# Editing a nanobody against an Hpt domain

The target was an Hpt domain-containing protein from Dasania: MVLEHLDMESLETLREVMGAEFTHLVETFITDSDMRVTSIAETVNAADADAIRRAAHSLKGSASNMGALSLADLCRRLESMGAESKLEETHDLLEQVRKEYSLVREALQAL

The starting binder was a 113-residue nanobody: DVQLVESGGGLVQPGGSLRLSCAASESISGIYLLAWYRQGPGEQRELVAVIYTGDREVYADSVKGRFTISRDNAKNMVYLLMSNLRPEDTAVYYCNRFNGGPWGQGTQVTVSS

The two are predicted to dock like this:
Amino acid sequence: MVLEHLDMESLETLREVMGAEFTHLVETFITDSDMRVTSIAETVNAADADAIRRAAHSLKGSASNMGALSLADLCRRLESMGAESKLEETHDLLEQVRKEYSLVREALQAL
Amino acid sequence: DVQLVESGGGLVQPGGSLRLSCAASESISGIYLLAWYRQGPGEQRELVAVIYTGDREVYADSVKGRFTISRDNAKNMVYLLMSNLRPEDTAVYYCNRFNGGPWGQGTQVTVSS
């Protein structure tokens, strides 16, 4: 089974309306998400449960908006771990976030 | 799931103005893409305006220069200021985050003499 990293139908709808602004949206998302993944890593390393929750929530929202549903789900899981102060597996989940984001980033750049 | 409730619709004459409001059940400060949509009689719901990264606005060609989207994160509100309204703007207007959850009931805008 092939996992989809981006919902291309959703993005094509957005591209039709946005025209030239769509490239800017993609570039902005990548710039912001590079920073947000770094921020998530910092909060995980600091073992700060509430900071993990907030940082994961932020990337979850933008990933969902851009049709990166697998990335959004990983962020939701990390957000839940922060909200519940269950930090035992946050490093493993962070690595899954990094891997999935790398694939999303590559897919967006191929557009 | 954040719920978004639309209001401010009504009956206006051509050339008139309305301001639609969208109240969120949770903080919108972290929502990357917020949008207004509309659905006219017998038509599919269409994207009308988008606000992203908090300050960039994009509009469908049919409403450019007449509609303005904005957001107030402190009040958890999204707005659509509609001016120079035309009969073809008649629709139910919806607010949602792009790729968002369930649709609200919308708010009816009717432009007629």

The site lay across the target's helices, where hydrophobic Leu14, Val17, Met18, Leu25 and Phe29 sat among polar Ser10, Glu21, His24, Asp32 and Asn65. The nanobody reached it with all three binding loops, CDR1, CDR2 and CDR3.

Numbering runs sequentially along each chain, not by an antibody scheme, and residues below are the nanobody's unless assigned to the target. All structures and outcomes were computed predictions, not measurements.

## Mutant 1

With phenylalanine in place of Tyr32 (CDR1) and leucine in place of Thr53 (CDR2), predicted binding was better than that of the starting design.

Tyr32 had hydrogen-bonded to the target's Asp32 and Phe29 backbone. Phenylalanine gave up those bonds but packed more widely, adding target Leu25, Thr28 and Met66, which suggests that this patch suits a nonpolar ring. Leu53 kept the contact with target Thr28 and added Asp32, so either edit could have helped. This mutant became the current lead.

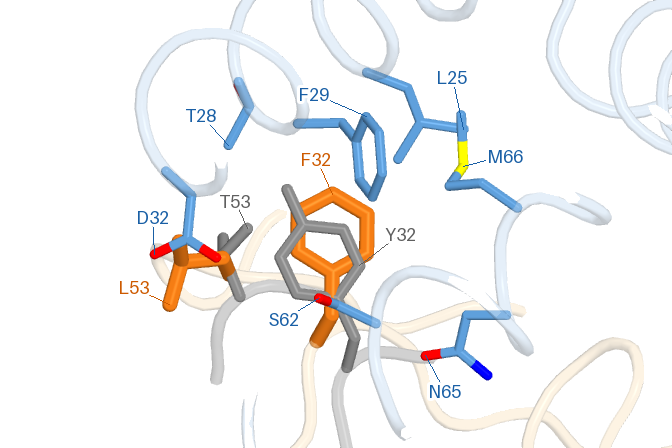
Phe32 and Leu53 (orange) replace the old side chains (gray) near target Leu25, Thr28, Phe29 and Asp32 (blue). In every panel, a dashed line is a polar contact in that particular model; the text follows the consensus of the predictions, so the two can differ.

## Mutant 2

Isoleucine in place of both Arg56 (CDR2) and Phe98 (CDR3) weakened predicted binding.

Position 56 lost its salt bridge to target Glu21, and Tyr52 lost its hydrogen bonds to target Glu21 and His24. Ile98 still touched target Leu14, though without a broad ring. Either loop could have been responsible.

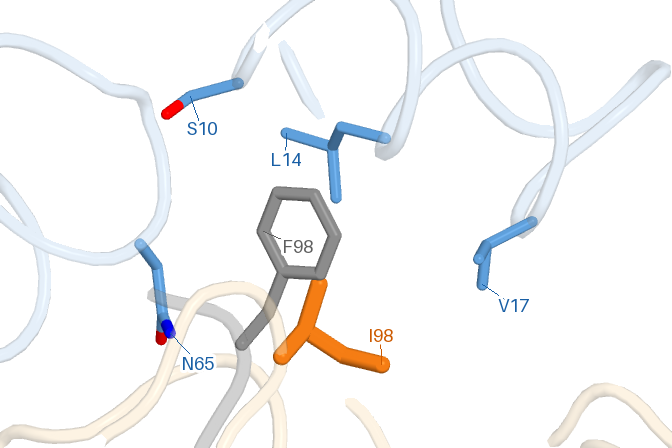
Isoleucine in place of Phe98, with target Ser10, Leu14, Val17 and Asn65.

## Mutant 3

Modeling suggested that, with glutamate in place of Gly54, arginine in place of Asp55 and isoleucine in place of Phe98, the nanobody lost much of its affinity.

Neither CDR2 position had a lasting target contact before or after, and Ile98 kept target Leu14 while losing Ser10. The contacts hardly explain so large a drop. Replacing the flexible glycine may have strained the loop.

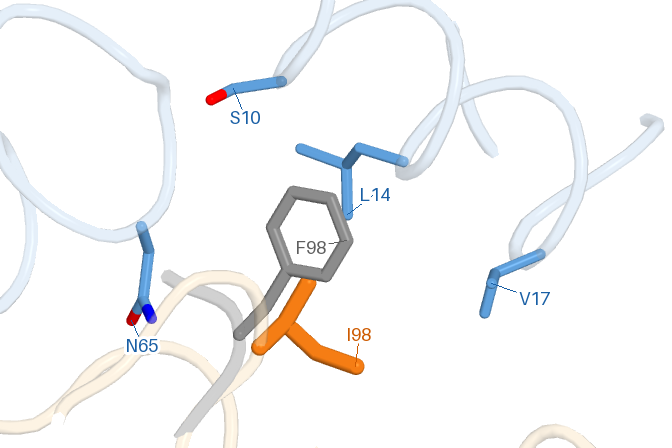
Isoleucine in place of Phe98, beside target Ser10, Leu14 and Asn65.

## Mutant 4

The mutant with leucine in place of Phe32, glutamine in place of Leu33 and methionine in place of Phe98 was predicted to be a far weaker binder than the current lead.

No reliable bound arrangement emerged. The old residues had covered target Leu14, Leu25 and Phe29, so removing two rings and making a leucine polar plausibly cost too much hydrophobic packing.

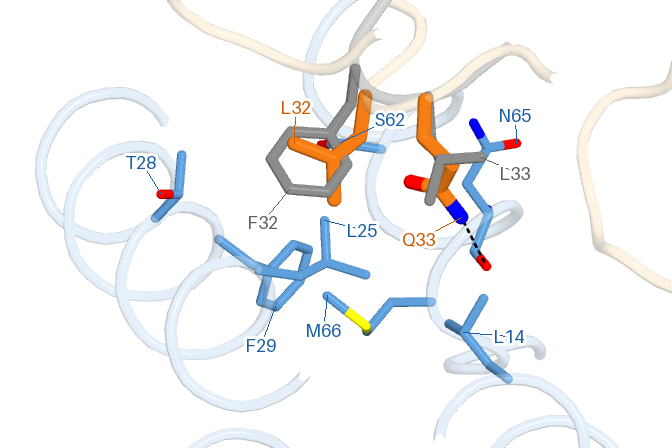
Leucine in place of Phe32 and glutamine in place of Leu33, with target Leu25, Phe29 and Asn65.

## Mutant 5

With tyrosine in place of Phe32, isoleucine in place of Val50 and glutamate in place of Arg56, computed binding was far worse than the current lead's.

Ile50, in CDR2, gained contact with target Met18, but Tyr32 no longer lay against target Leu25 and Thr28. Glu56 replaced the salt bridge to target Glu21 with a like charge, which may have added repulsion.

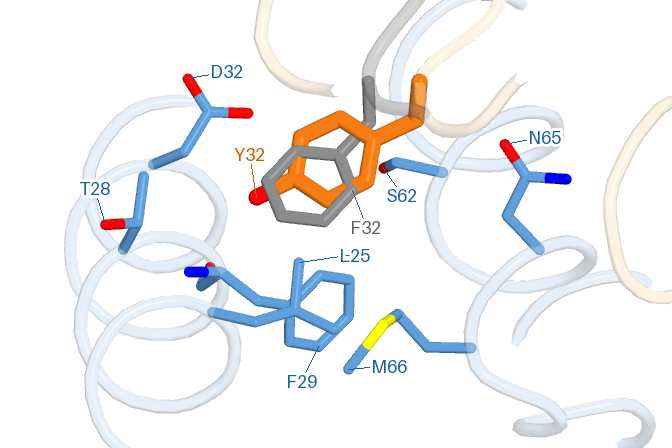
Tyrosine in place of Phe32, with target Leu25, Thr28 and Phe29.

## Mutant 6

Serine in place of Tyr52, isoleucine in place of Arg56 and glycine in place of Val58 strengthened predicted binding.

In CDR2, Tyr52 and Val58 had both contacted target Met18 and Glu21. Their small replacements only grazed the surface, while Ile56 spread across target Met18, Glu21, His24 and Thr28. Shrinking its neighbors may have given isoleucine room it lacked in mutant 2. The Gly30 backbone also gained a hydrogen bond to target Arg36. All three edits joined the current lead.

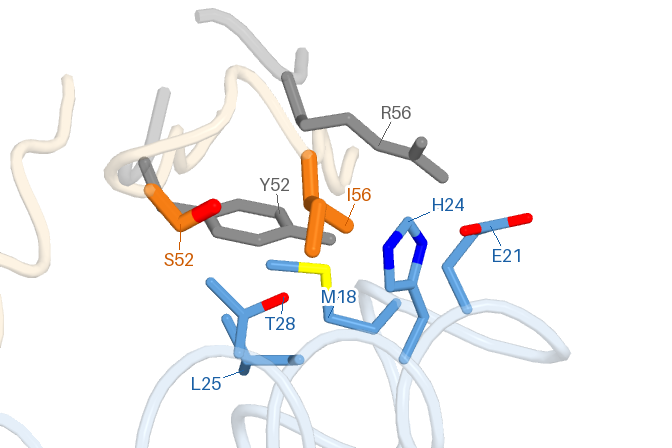
Isoleucine in place of Arg56 and serine in place of Tyr52, with target Met18, Glu21, His24 and Leu25.

## Mutant 7

With asparagine in place of Glu26 and threonine in place of both Leu33 and Phe98, the nanobody lost a great deal of modeled affinity.

Position 26, in CDR1, was peripheral. Both threonines hydrogen-bonded to target Ser10 but lost the backbone bonds to target Asn65, and position 98 left target Leu14. The new polar contacts were apparently poor compensation.

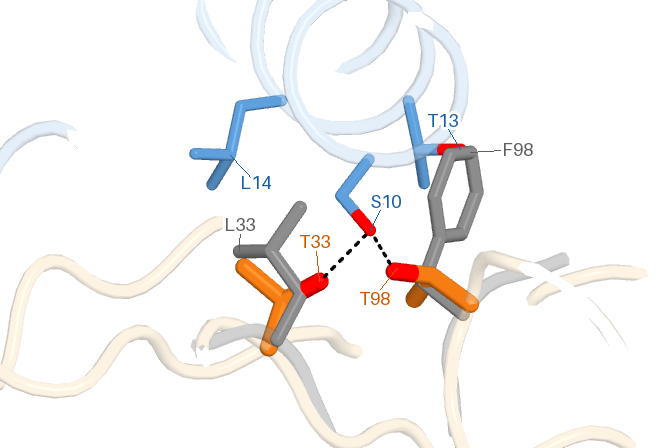
Threonines in place of Leu33 and Phe98 near target Ser10, Thr13 and Leu14, with the old binder laid onto the new pose.

## Mutant 8

The mutant with alanine in place of Ser52, aspartate in place of Gly58 and tryptophan in place of Tyr59 was a far weaker predicted binder than the current lead.

Ala52 changed little, but position 59 lost its backbone hydrogen bond with target Val17, and Ile56 came away from target Met18 and Glu21. An acid near that glutamate, or the bulky tryptophan, may have displaced CDR2.

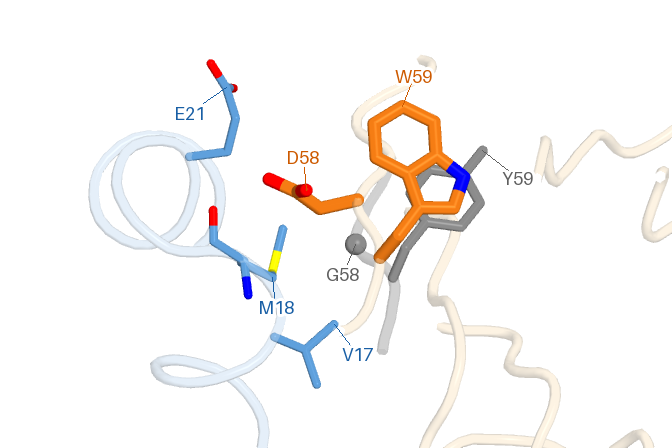
Tryptophan in place of Tyr59 and aspartate in place of Gly58, with target Val17, Met18 and Glu21.

## Mutant 9

With serine in place of Leu53, threonine in place of Glu57 and arginine in place of Phe98, predicted binding fell far below the current lead's.

Arg98 hydrogen-bonded to target Thr13 but abandoned Leu14. The whole nanobody shifted, carrying Phe32 away from target Leu25 and Thr28. Since both CDR2 residues had made only glancing contact, a charge at the hydrophobic patch seemed the likeliest cause.

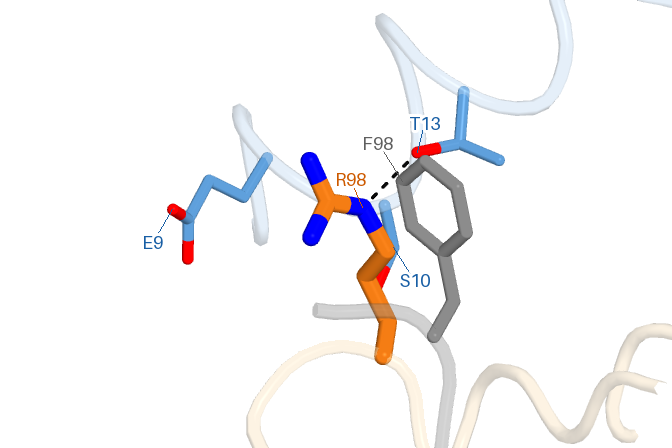
Arginine in place of Phe98 near target Glu9, Ser10 and Thr13, with the old binder laid onto the new pose.

## Mutant 10

Glycine in place of Phe32 and leucine in place of Tyr59 greatly weakened computed binding.

Leu59 preserved the backbone bond with target Val17. Glycine, however, had no side chain to cover target Leu25, Thr28, Phe29, Ser62 and Met66, so the missing ring probably accounted for most of the loss.

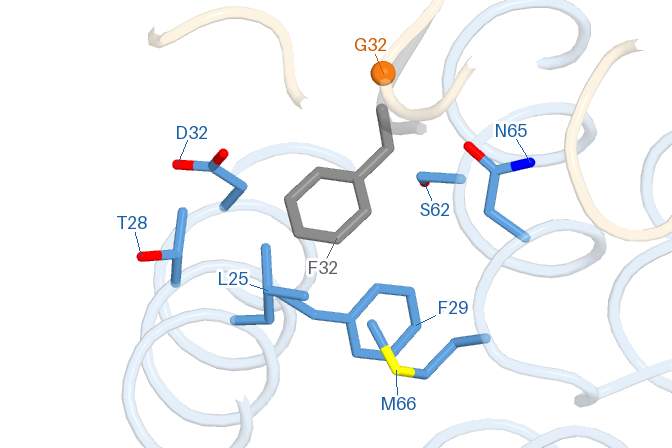
Glycine in place of Phe32, with target Leu25, Phe29 and Met66.

## Mutant 11

Modeling suggested that, with tyrosine in place of Phe32, serine in place of Tyr59 and leucine in place of Arg97, the nanobody lost affinity.

Tyr32 hydrogen-bonded to the backbones of target Leu25 and Phe29 but lost contact with Thr28. Ser59 kept its backbone bond, whereas Leu97, in CDR3, could not replace arginine's bond to target Gly61. The cost could have come from several places.

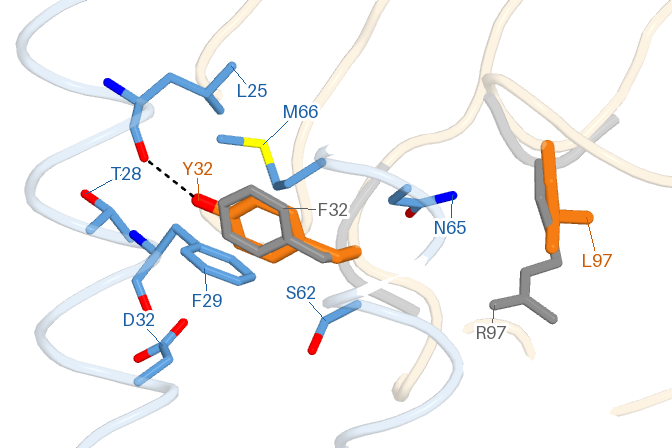
Tyrosine in place of Phe32 and leucine in place of Arg97, with target Leu25, Phe29 and Asn65.

## Mutant 12

The mutant with tyrosine in place of both Phe32 and Asn99, and glutamate in place of Tyr59, was predicted to bind far more weakly than the current lead.

Tyr99, in CDR3, traded a hydrogen bond with target Ser10 for one with Asp7 and packed broadly. Meanwhile, position 32 lost target Thr28 and Ser62, and Arg97 lost target Gly61. The added bulk may have disturbed the existing fit.

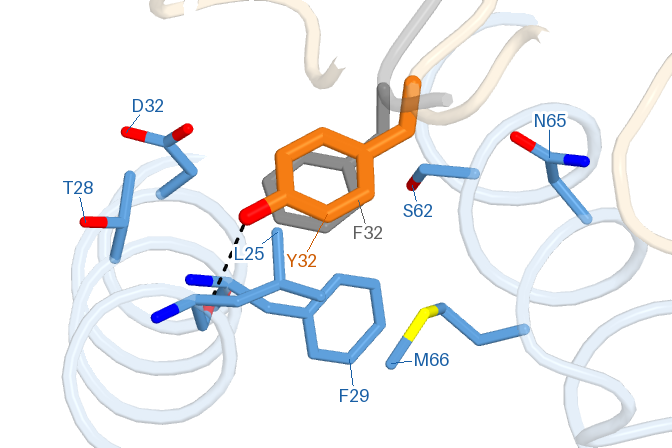
Tyrosine in place of Phe32, with target Thr28, Phe29 and Ser62.

## Mutant 13

With serine in place of Leu53 and lysine in place of Phe98, modeled binding was far worse than the current lead's.

Lys98 only brushed target Ser10, giving up Thr13, Leu14 and Asn65. The nanobody moved much as in mutant 9, with Ser53 reaching the backbone of target Ser64. Again, a positive charge seemed ill suited to position 98.

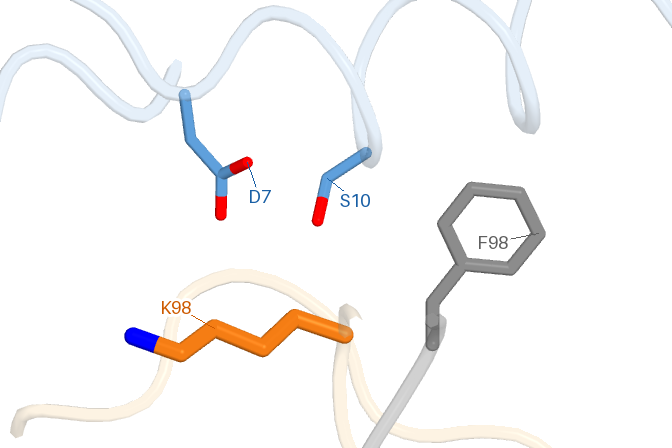
Lysine in place of Phe98 near target Asp7 and Ser10, with the old binder laid onto the new pose.

## Mutant 14

Threonine in place of Ser52, asparagine in place of Leu53 and valine in place of Arg97 weakened predicted binding.

Positions 52 and 53 made little contact before or after. The clearest loss was the hydrogen bond from Arg97 to the backbone of target Gly61, hinting, as in mutant 11, that it contributed.

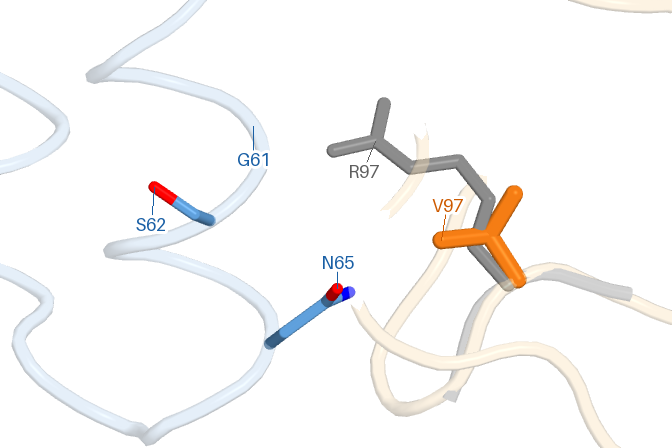
Valine in place of Arg97, with target Gly61, Ser62 and Asn65.

## Mutant 15

With glutamine in place of Phe32, arginine in place of Tyr59 and leucine in place of Phe98, the nanobody lost much of its computed affinity.

Arg59 and Leu98 kept their backbone bonds, and Leu98 still rested on target Leu14. Polar Gln32 merely skimmed the patch that phenylalanine had filled, making it the main suspect.

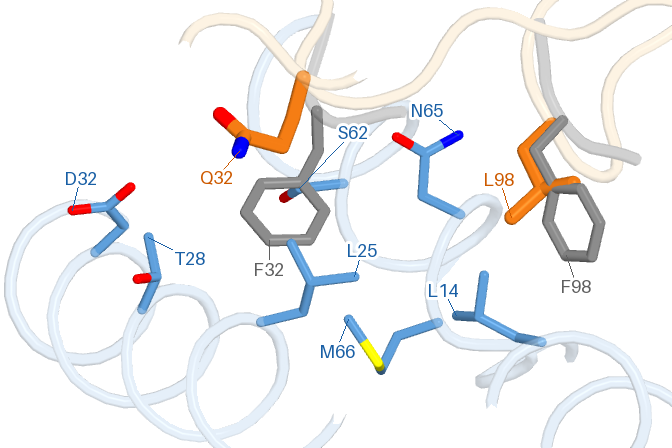
Glutamine in place of Phe32 and leucine in place of Phe98, with target Leu14, Leu25 and Asn65.

## Mutant 16

The mutant with tyrosine in place of Phe32 and lysine in place of Val50 was a far weaker predicted binder than the current lead.

It could not be placed reliably on the target. Other Tyr32 designs had docked, so suspicion fell on Lys50, which put a charge where valine had met target Leu14.

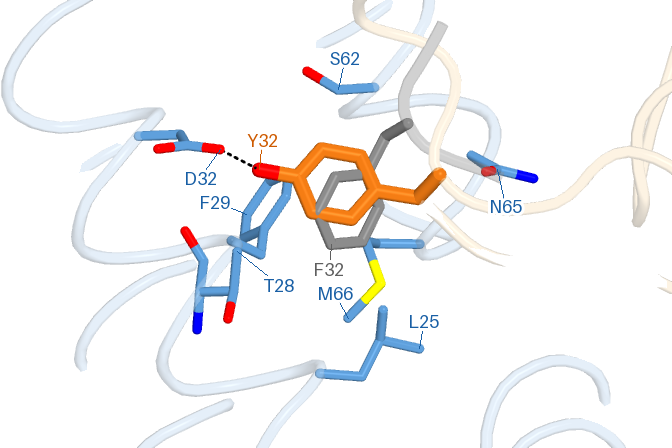
Tyrosine in place of Phe32, with target Leu25, Phe29 and Met66.

## Mutant 17

With serine in place of Leu53, threonine in place of Glu57 and leucine in place of Phe98, predicted binding was on par with the current lead's.

Ser53 and Thr57 made little or no contact, while Leu98 held target Leu14 and the backbone bond to Asn65. Mutant 9 differed only in having arginine at 98, which ties its drop to that residue. The current lead stayed unchanged.

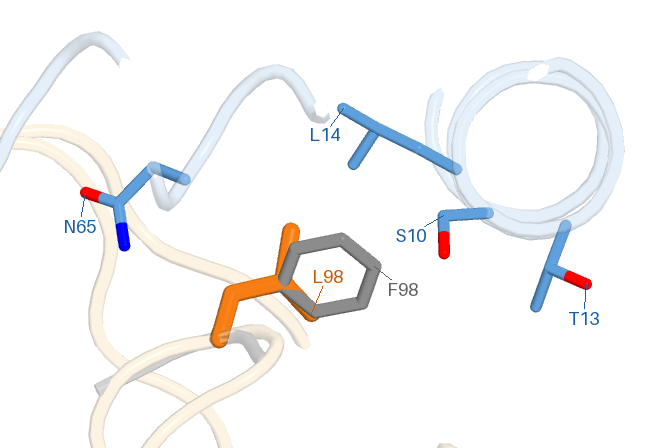
Leucine in place of Phe98, with target Thr13, Leu14 and Asn65.

## The final design

Mutant 6 was best overall, with far better predicted binding than the start and a confidently modeled interface. It carried Phe32 and Leu53 from mutant 1, plus Ser52, Ile56 and Gly58.

Its sequence was: DVQLVESGGGLVQPGGSLRLSCAASESISGIFLLAWYRQGPGEQRELVAVISLGDIEGYADSVKGRFTISRDNAKNMVYLLMSNLRPEDTAVYYCNRFNGGPWGQGTQVTVSS

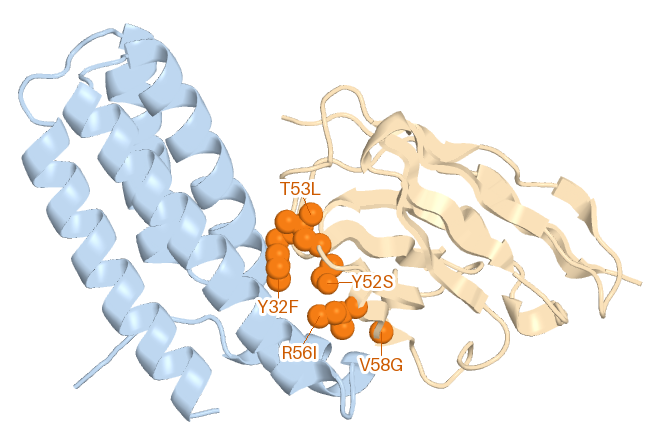
The final complex, with the target pale blue, the nanobody pale orange and side chains that differ from the start as orange spheres.

## What this target wants

The predictions favor a hydrophobic anchor in each loop. In CDR1, that means phenylalanine at 32, against target Leu25, Phe29 and Met66. Every mutant replacing it fared worse, even with tyrosine, though all carried other edits. In CDR2, they favor isoleucine at 56 together with small residues at 52 and 58, covering target Met18 and His24 without needing a salt bridge. In CDR3, they favor phenylalanine at 98 on target Leu14, with leucine apparently tolerated.

Around these anchors, they favor nonpolar Leu33 and Val50, Arg97 reaching target Gly61, and backbone hydrogen bonds to target Asn65 and Val17. Positions 53 and 57 look more permissive. The changes to avoid appear to be small or polar residues at 32, positive charges at 50 or 98, and acids at 56 or 58, near target Glu21.